Varying a nanobody against a Eubacterium helix-turn-helix protein

The target was a DNA binding HTH (helix-turn-helix) domain-containing protein from Eubacterium, possibly just one domain of it. The site was largely helical, with hydrophobic side chains lying among charged ones.

Target sequence: MKMNGGETKTRDLKEALHAYEKEILLTVLHENCYNISKSARVLGISRQNLQHKIKRHHIAVAHGTAGSTQG

Starting nanobody (VHH) sequence: EVQLVESGGGLVKPGGSLRLSCAASGFTLSSLLTAWFRQAPGKEREFVSAILPGGTTFYADSVKGRFTISRDNAKNSLYLQMNSLRAEDTAVYYCAAIELNRGSPSPDDYTVYWGQGTLVTVSS

Backbone model:
Amino acid sequence: MKMNGGETKTRDLKEALHAYEKEILLTVLHENCYNISKSARVLGISRQNLQHKIKRHHIAVAHGTAGSTQG
Amino acid sequence: EVQLVESGGGLVKPGGSLRLSCAASGFTLSSLLTAWFRQAPGKEREFVSAILPGGTTFYADSVKGRFTISRDNAKNSLYLQMNSLRAEDTAVYYCAAIELNRGSPSPDDYTVYWGQGTLVTVSS
């Protein structure tokens, strides 16, 4: 059985899905040195959409803080 | 071919314990949000617990402190340790693997792969 988003959601499932999205974003951002344009291309979304998701998840990518943090 | 197979259900007295297992084939559990849901007769399927690829766990309030979710990546298996069981825990328990649609990740646009379920009955 397949269930699309927005059907049987609880507060706890919504929290888990939100955290799962954040984990995916952080992984892709990290792998691409926090380059927003590259990361958006890898995720298959617009740069604007990725910036909205970054803001919504409070991901630290402000000027001078995001670049070249890779080890 | 994606398959999830639950096992470990059964009849147990209140206060008892059971450990549910879910074996996955056709994909790697460690890369997905994986979860347990349950459905009691006449009720909607409800969230029980989930674990992220990175190991962060989530629990419904009704099971916190009694149930523990875990994943064994080498065996590609998901587990639910259920302690201090109560009659209200009686339900069919389903293993689920949840994938955000890859070309456009969104918490509102996901696919769930379900197992067939395993029955847990808590009764004196």

All structures and effects were computed, by comparing predicted interfaces, and none was measured. Numbering is sequential along each chain. Mutations were always in the nanobody, whose binding loops are CDR1, CDR2 and CDR3, and each variant was compared with the baseline, the best design up to that point.

The first variant combined p.Ser31Gly in CDR1 with p.Tyr59Arg in CDR2, whose original residues grazed target Tyr20 and Asp12, respectively. The pair was predicted to be tolerated, without benefit, and was not kept. The Gly31 backbone hydrogen-bonded to target Tyr20, while Arg59 stayed peripheral.

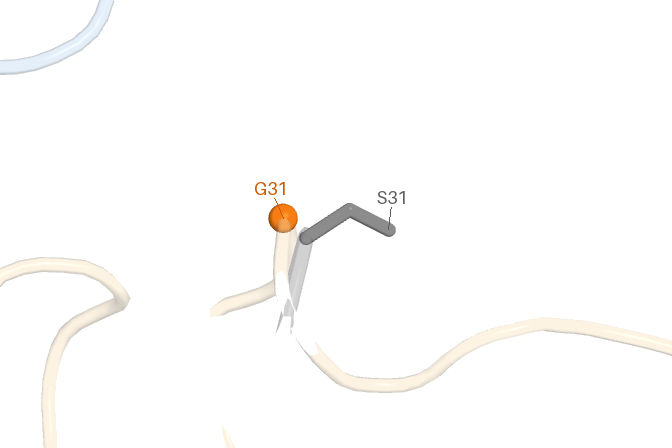
The site of p.Ser31Gly, with old side chains gray, new ones orange and target residues blue, although none is near enough to appear here. Here and below, any dashes link polar atoms that lie close in one sampled model; a bond that most other predictions lack is treated as absent in the text.

Next, p.Phe58Ala removed a CDR2 ring lying against target Glu15, Ala16 and Ala19, and p.Tyr110Gly removed a CDR3 ring resting on target Leu17. This variant was expected to be a far weaker binder. It could not be placed reliably, perhaps because too much hydrophobic surface was gone.

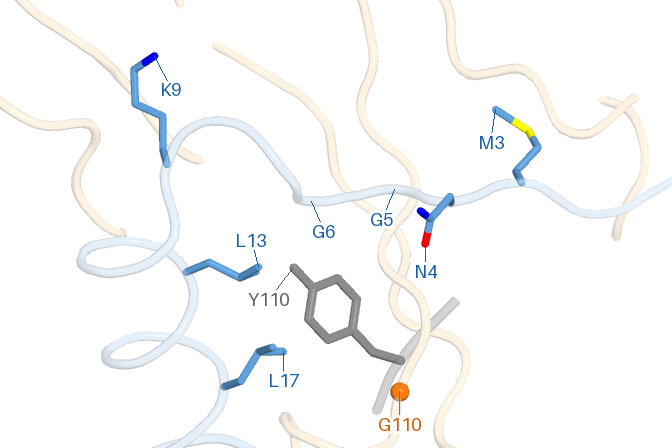
The p.Tyr110Gly mutation near target Lys9, Leu13 and Leu17.

The same CDR2 ring was replaced in p.Phe58Arg, alongside p.Thr111Ser at a CDR3 contact with target Lys2. The combination was predicted to be severely damaging, and no dependable complex emerged. Small target alanines leave a flat, nonpolar patch that probably suits a ring better than a charge.

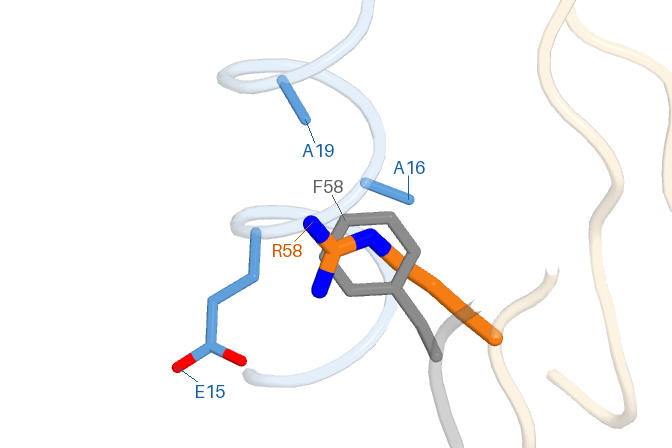
The p.Phe58Arg mutation beside target Glu15, Ala16 and Ala19.

Another variant paired p.Phe58Arg with p.Leu33Ile in CDR1, where leucine touched target Ala16, Leu17 and Tyr20. A much weaker binder was expected, and its position was uncertain. The recurring arginine was a suspect, though isoleucine, which branches nearer the backbone, might also have fitted poorly.

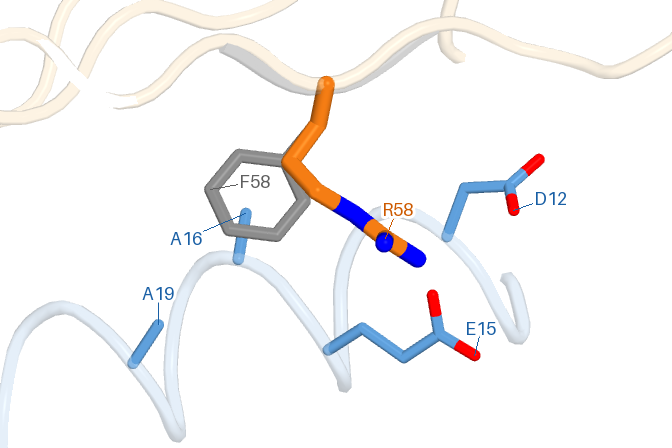
The p.Phe58Arg mutation overlaid on the baseline pose, with target Asp12, Glu15, Ala16 and Ala19.

The mutations p.Ser31Lys and p.Ala50Leu (CDR2) enlarged residues that only brushed target Tyr20 and Ala16, respectively. They were predicted to be highly damaging. With no trustworthy arrangement to inspect, crowding was only a guess: a small residue with little contact may still lack room to grow.

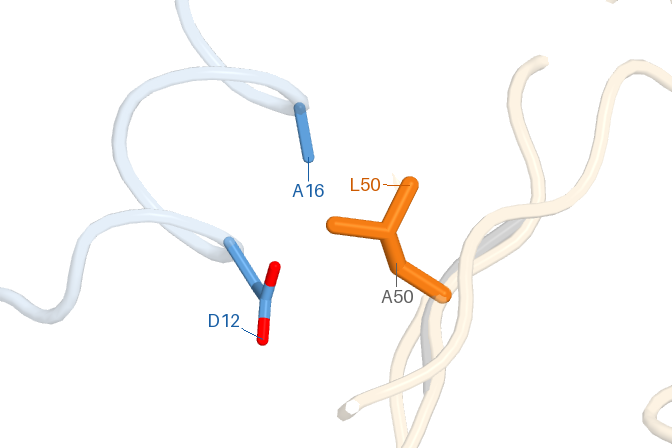
The p.Ala50Leu mutation overlaid on the baseline pose, with target Asp12 and Ala16.

In CDR3, p.Ile98Arg changed a residue whose backbone bonded to target Tyr20, and p.Val112Tyr one that skimmed the target's first three residues. The result was expected to be a far weaker binder. No clear binding mode was found, possibly because the larger side chains disturbed the loop.

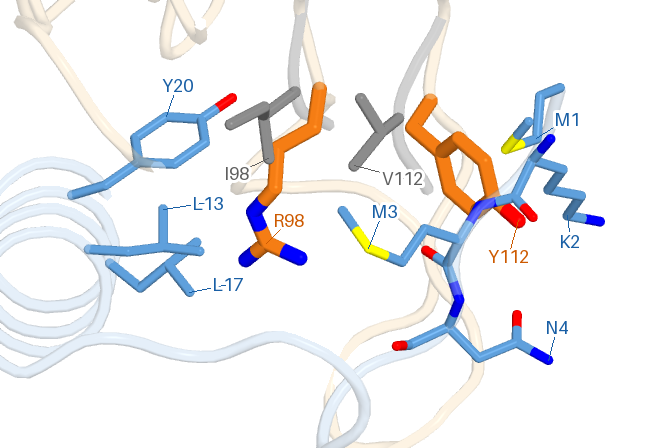
The p.Ile98Arg and p.Val112Tyr mutations overlaid on the baseline pose, near target Met3, Leu13, Leu17 and Tyr20.

Also in CDR3, p.Pro105Leu came with p.Thr111Asp. The proline lightly touched target Glu21, Leu43 and Lys53, and the threonine lay against target Lys2. Predicted to be advantageous, this variant became the baseline. Leu105 packed against target Ile24 and Leu43, the backbones of binder Ser104 and Leu105 bonded to target Lys53, and Asp111 formed a salt bridge with target Lys2. Either mutation could have supplied the gain.

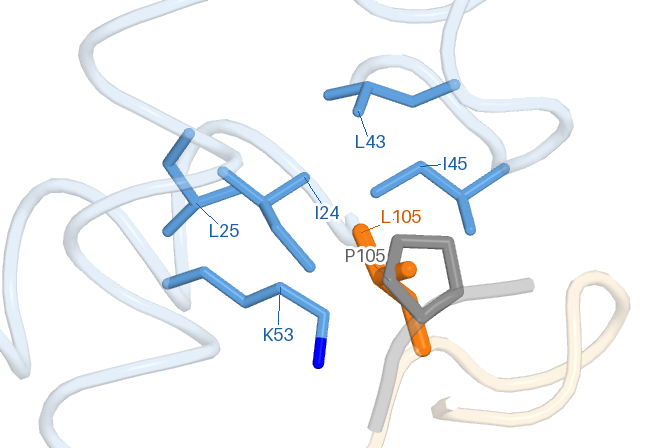
The p.Pro105Leu mutation among target Ile24, Leu43, Ile45 and Lys53.

Then p.Arg102Leu replaced a CDR3 residue with no lasting target contact, while p.Asp111Thr undid the salt-bridging change. This variant was expected to be a stronger binder and was carried forward. The Leu102 backbone bonded to target Asn49 and Lys53, and that of binder Gly103 to the same asparagine. Binder Leu105 moved from target Ile24 and Leu43 to Asn49 and His52. A reseated loop apparently outweighed the lost salt bridge.

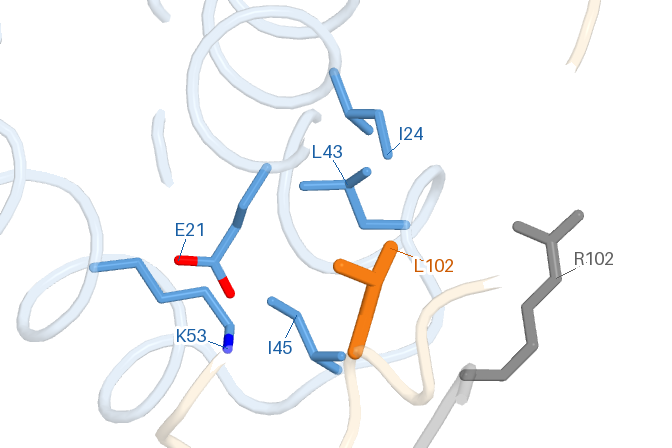
The p.Arg102Leu mutation, with the old binder overlaid on the new pose, near target Ile24, Leu43 and Lys53.

The following variant joined p.Leu32Val, in CDR1 at the fringe of target Tyr20, to p.Leu102Asn, at the residue bonding to target Asn49 and Lys53. It was predicted to be very damaging. Val32 remained marginal, whereas Asn102 lost both bonds, suggesting that a side chain can matter by positioning its backbone.

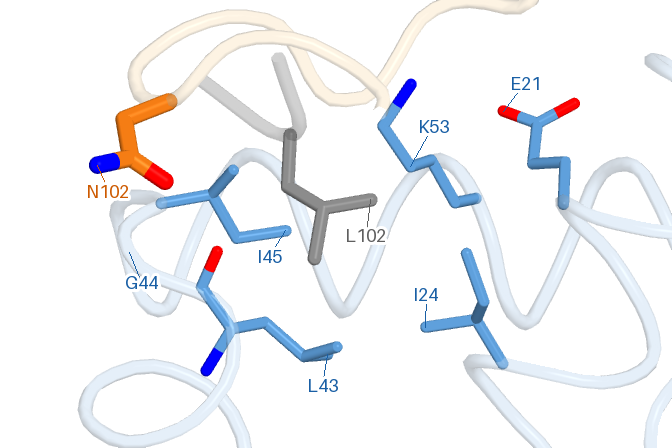
The p.Leu102Asn mutation near target Ile24, Leu43, Gly44 and Lys53.

In CDR2, p.Leu52Met altered a contact with target Ala19, Tyr20 and Glu23, and p.Gly54Gln a residue whose backbone bonded to that glutamate. Together they were predicted to be neutral, so the baseline stood. Methionine preserved the packing and glutamine the bond, and extra contact with target Glu23 brought no evident reward.

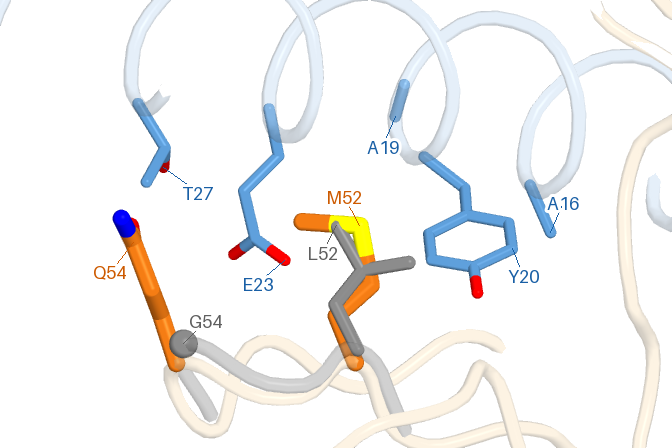
The p.Leu52Met and p.Gly54Gln mutations beside target Ala19, Tyr20 and Glu23.

The mutations p.Leu32Trp and p.Tyr113Ser (CDR3) affected residues that scarcely reached target Tyr20 and Met1, respectively. They were predicted to be tolerated but were not adopted. Neither new residue engaged the target much, which may explain the indifference, although binder Ile98 lost its bond to target Tyr20.

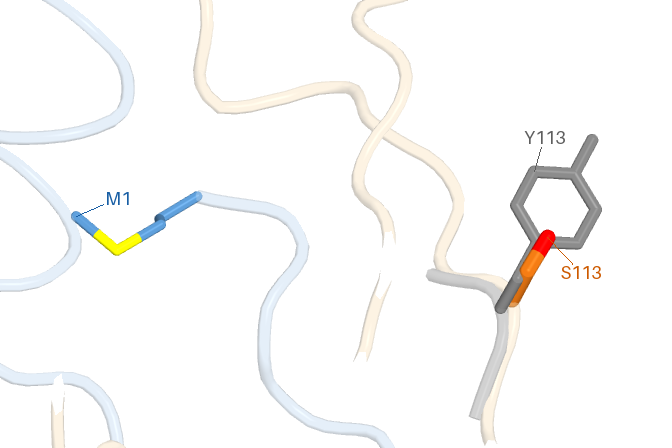
The p.Tyr113Ser mutation near target Met1.

Next, p.Leu33Ile, at a residue now resting on target Leu17 and Tyr20, was combined with p.Ser104Asp, where the backbone bonded to target Lys53. A far weaker binder was expected. No reliable complex was available to explain it, but both variants carrying Ile33 had now fared badly.

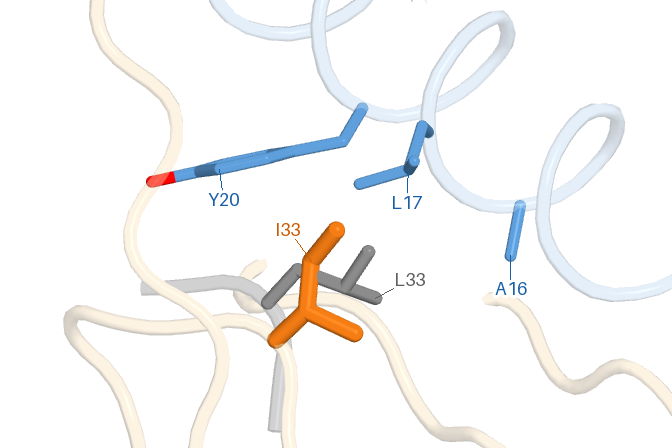
The p.Leu33Ile mutation beside target Ala16, Leu17 and Tyr20.

That CDR1 contact was shortened by p.Leu33Ser, while p.Leu102Tyr put a ring on the residue bonding to target Asn49 and Lys53. The pair was predicted to be severely damaging, leaving the docking unresolved. Lost hydrophobic packing and a displaced CDR3 were both plausible causes.

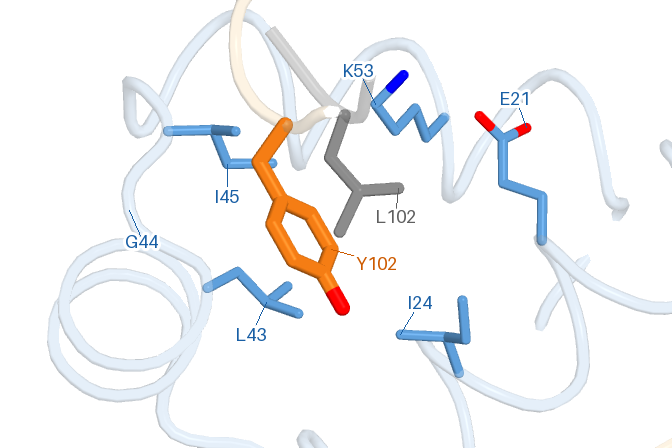
The p.Leu102Tyr mutation overlaid on the baseline pose, near target Ile24, Leu43, Ile45 and Lys53.

The ring over target Glu15, Ala16 and Ala19 was again exchanged by p.Phe58Arg, now with p.Glu99Val at a CDR3 residue grazing target Tyr20. This variant was expected to be a weaker binder. Arg58 no longer reached target Ala19, Val99 made no stable contact, and framework contacts with target Glu7 and Thr8 vanished. Poorer coverage of the alanine patch probably contributed.

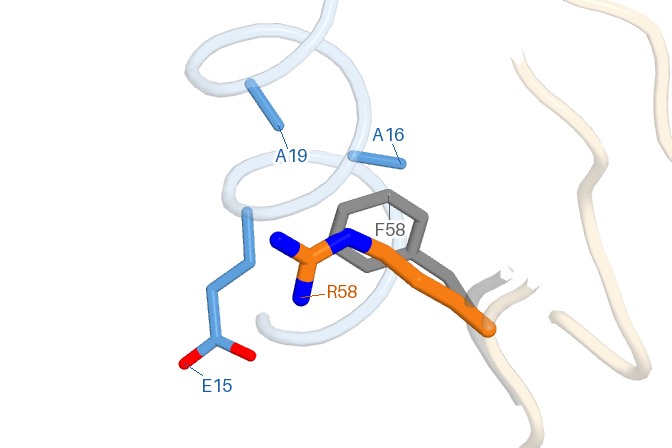
The p.Phe58Arg mutation with target Glu15, Ala16 and Ala19.

With p.Leu33Asn, the contact with target Leu17 and Tyr20 became polar, and p.Asp109Glu lengthened a CDR3 residue lacking a consistent partner. The prediction was that they would be highly damaging. The complex could not be modelled with confidence, but an amide would likely suit that hydrophobic surface poorly.

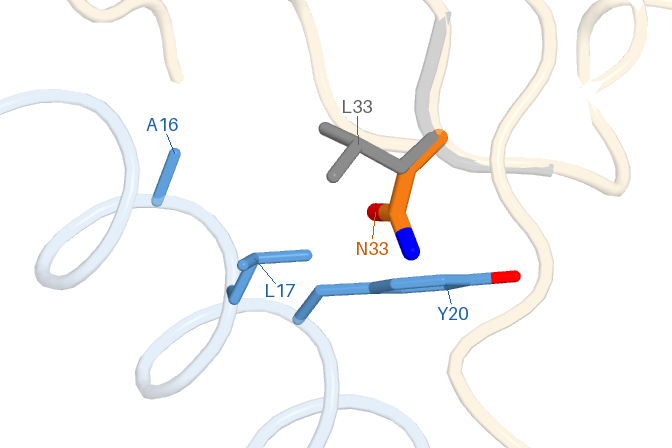
The p.Leu33Asn mutation overlaid on the baseline pose, with target Ala16, Leu17 and Tyr20.

Within CDR3, p.Leu102Gln changed the residue bonded to target Asn49 and Lys53, and p.Asp108Tyr one just brushing target Lys9. A weaker binder was expected. Tyr108 packed against and hydrogen-bonded to target His18, but this apparently could not offset the loss of both bonds at position 102 and of several framework contacts.

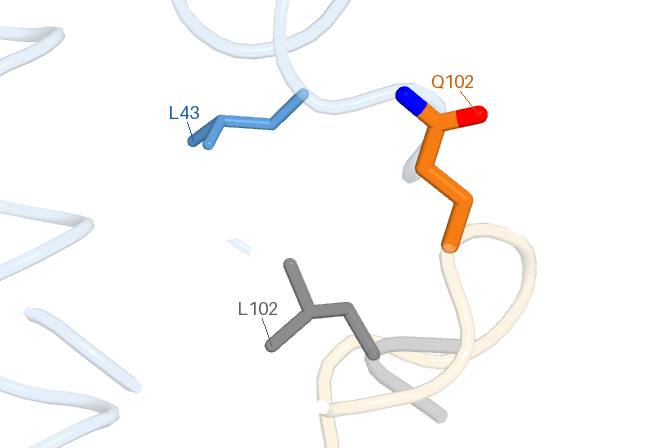
The p.Leu102Gln mutation, with the old binder overlaid on the new pose, near target Leu43.

Another variant carried p.Leu52Arg, facing target Ala19, Tyr20 and Glu23, and p.Tyr110Leu, where tyrosine bonded to target Glu7 and touched target Lys9 and Leu17. It was predicted to be very damaging, even though Arg52 gained a salt bridge with target Glu23 and Leu110 touched target Met3 and Leu17. Binder Phe37, Phe58 and Pro107 each lost a contact, hinting at a poorer overall fit.

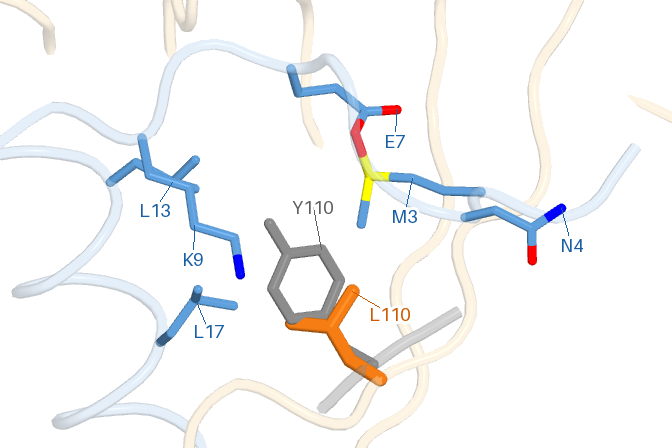
The p.Tyr110Leu mutation near target Met3, Glu7, Lys9 and Leu17.

The same tyrosine was replaced in p.Tyr110Asn, together with p.Leu33Met at the contact with target Leu17 and Tyr20. Expected to be a stronger binder, this variant became the baseline. Met33 kept those contacts, reached target Ala16 and bonded through its backbone to target Tyr20. Asn110 made little contact, while binder Asp108 gained a salt bridge with target Lys14. Flexible, nonpolar methionine may have fitted the helix better, though neither mutation was tested alone.

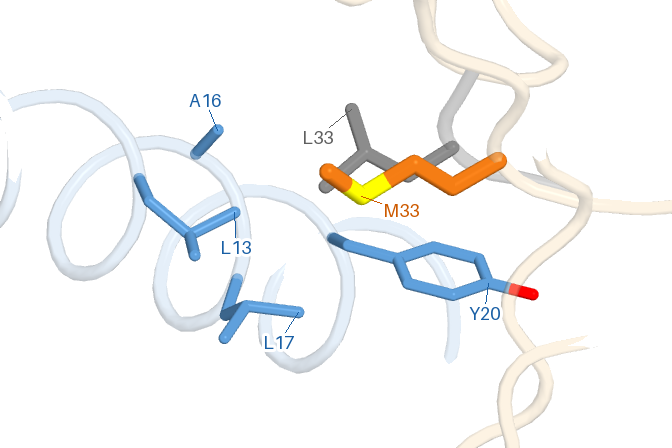
The p.Leu33Met mutation beside target Leu13, Ala16, Leu17 and Tyr20.

The neighboring mutations p.Leu102Gln and p.Gly103Ala changed residues whose backbones held target Asn49 and, for the leucine, target Lys53. They were predicted to be severely damaging. Those bonds disappeared, Gln102 bonded instead to the backbone of target Leu43, and binder Leu105 let go of target His52 and Arg56. The polar side chain or the loss of glycine's flexibility may have reshaped the turn.

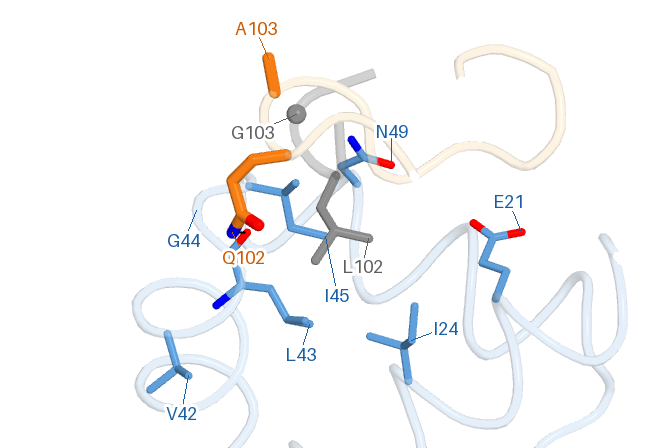
The p.Leu102Gln and p.Gly103Ala mutations near target Leu43, Gly44, Ile45 and Asn49.

The best design overall carried p.Leu33Met, p.Arg102Leu, p.Pro105Leu and p.Tyr110Asn. It was expected to be a far stronger binder than the start, and its interface was predicted with confidence.

Final sequence: EVQLVESGGGLVKPGGSLRLSCAASGFTLSSLMTAWFRQAPGKEREFVSAILPGGTTFYADSVKGRFTISRDNAKNSLYLQMNSLRAEDTAVYYCAAIELNLGSLSPDDNTVYWGQGTLVTVSS

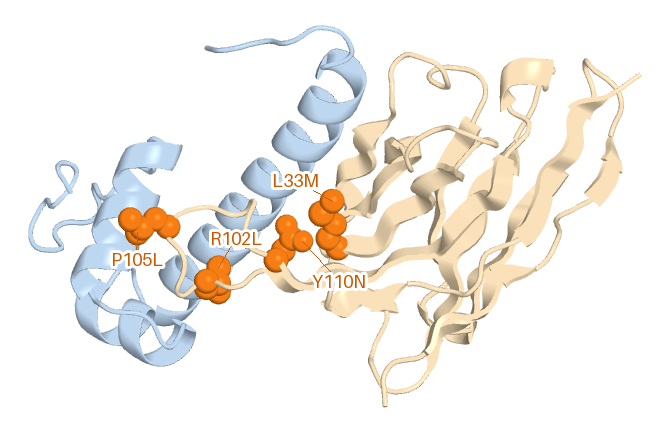
The final complex, with the target pale blue, the binder pale orange and side chains that differ from the start as orange spheres.

Taken together, the predictions favored hydrophobic cover along the target helix bearing Leu13, Ala16, Leu17, Ala19 and Tyr20. On the binder, this meant framework Phe37 and Phe47, an aromatic ring at 58, and leucine or methionine at 33 and 52, with Leu100 and Pro107 alongside. They also favored a CDR3 with Leu102, Gly103, Ser104 and Leu105 presenting its backbone to target Asn49, Lys53 and Arg56, and an acidic residue at 108 near target Lys14. Position 110 did not need a ring in the final context.

Because mutations came in pairs, individual blame remained uncertain. The predictions nonetheless disfavored variants with isoleucine or polar residues at 33, arginine at 52 or 98, alanine or arginine at 58, added bulk at 50, or polar residues at 102. A new salt bridge or hydrogen bond was no guarantee of improvement when the surrounding fit suffered.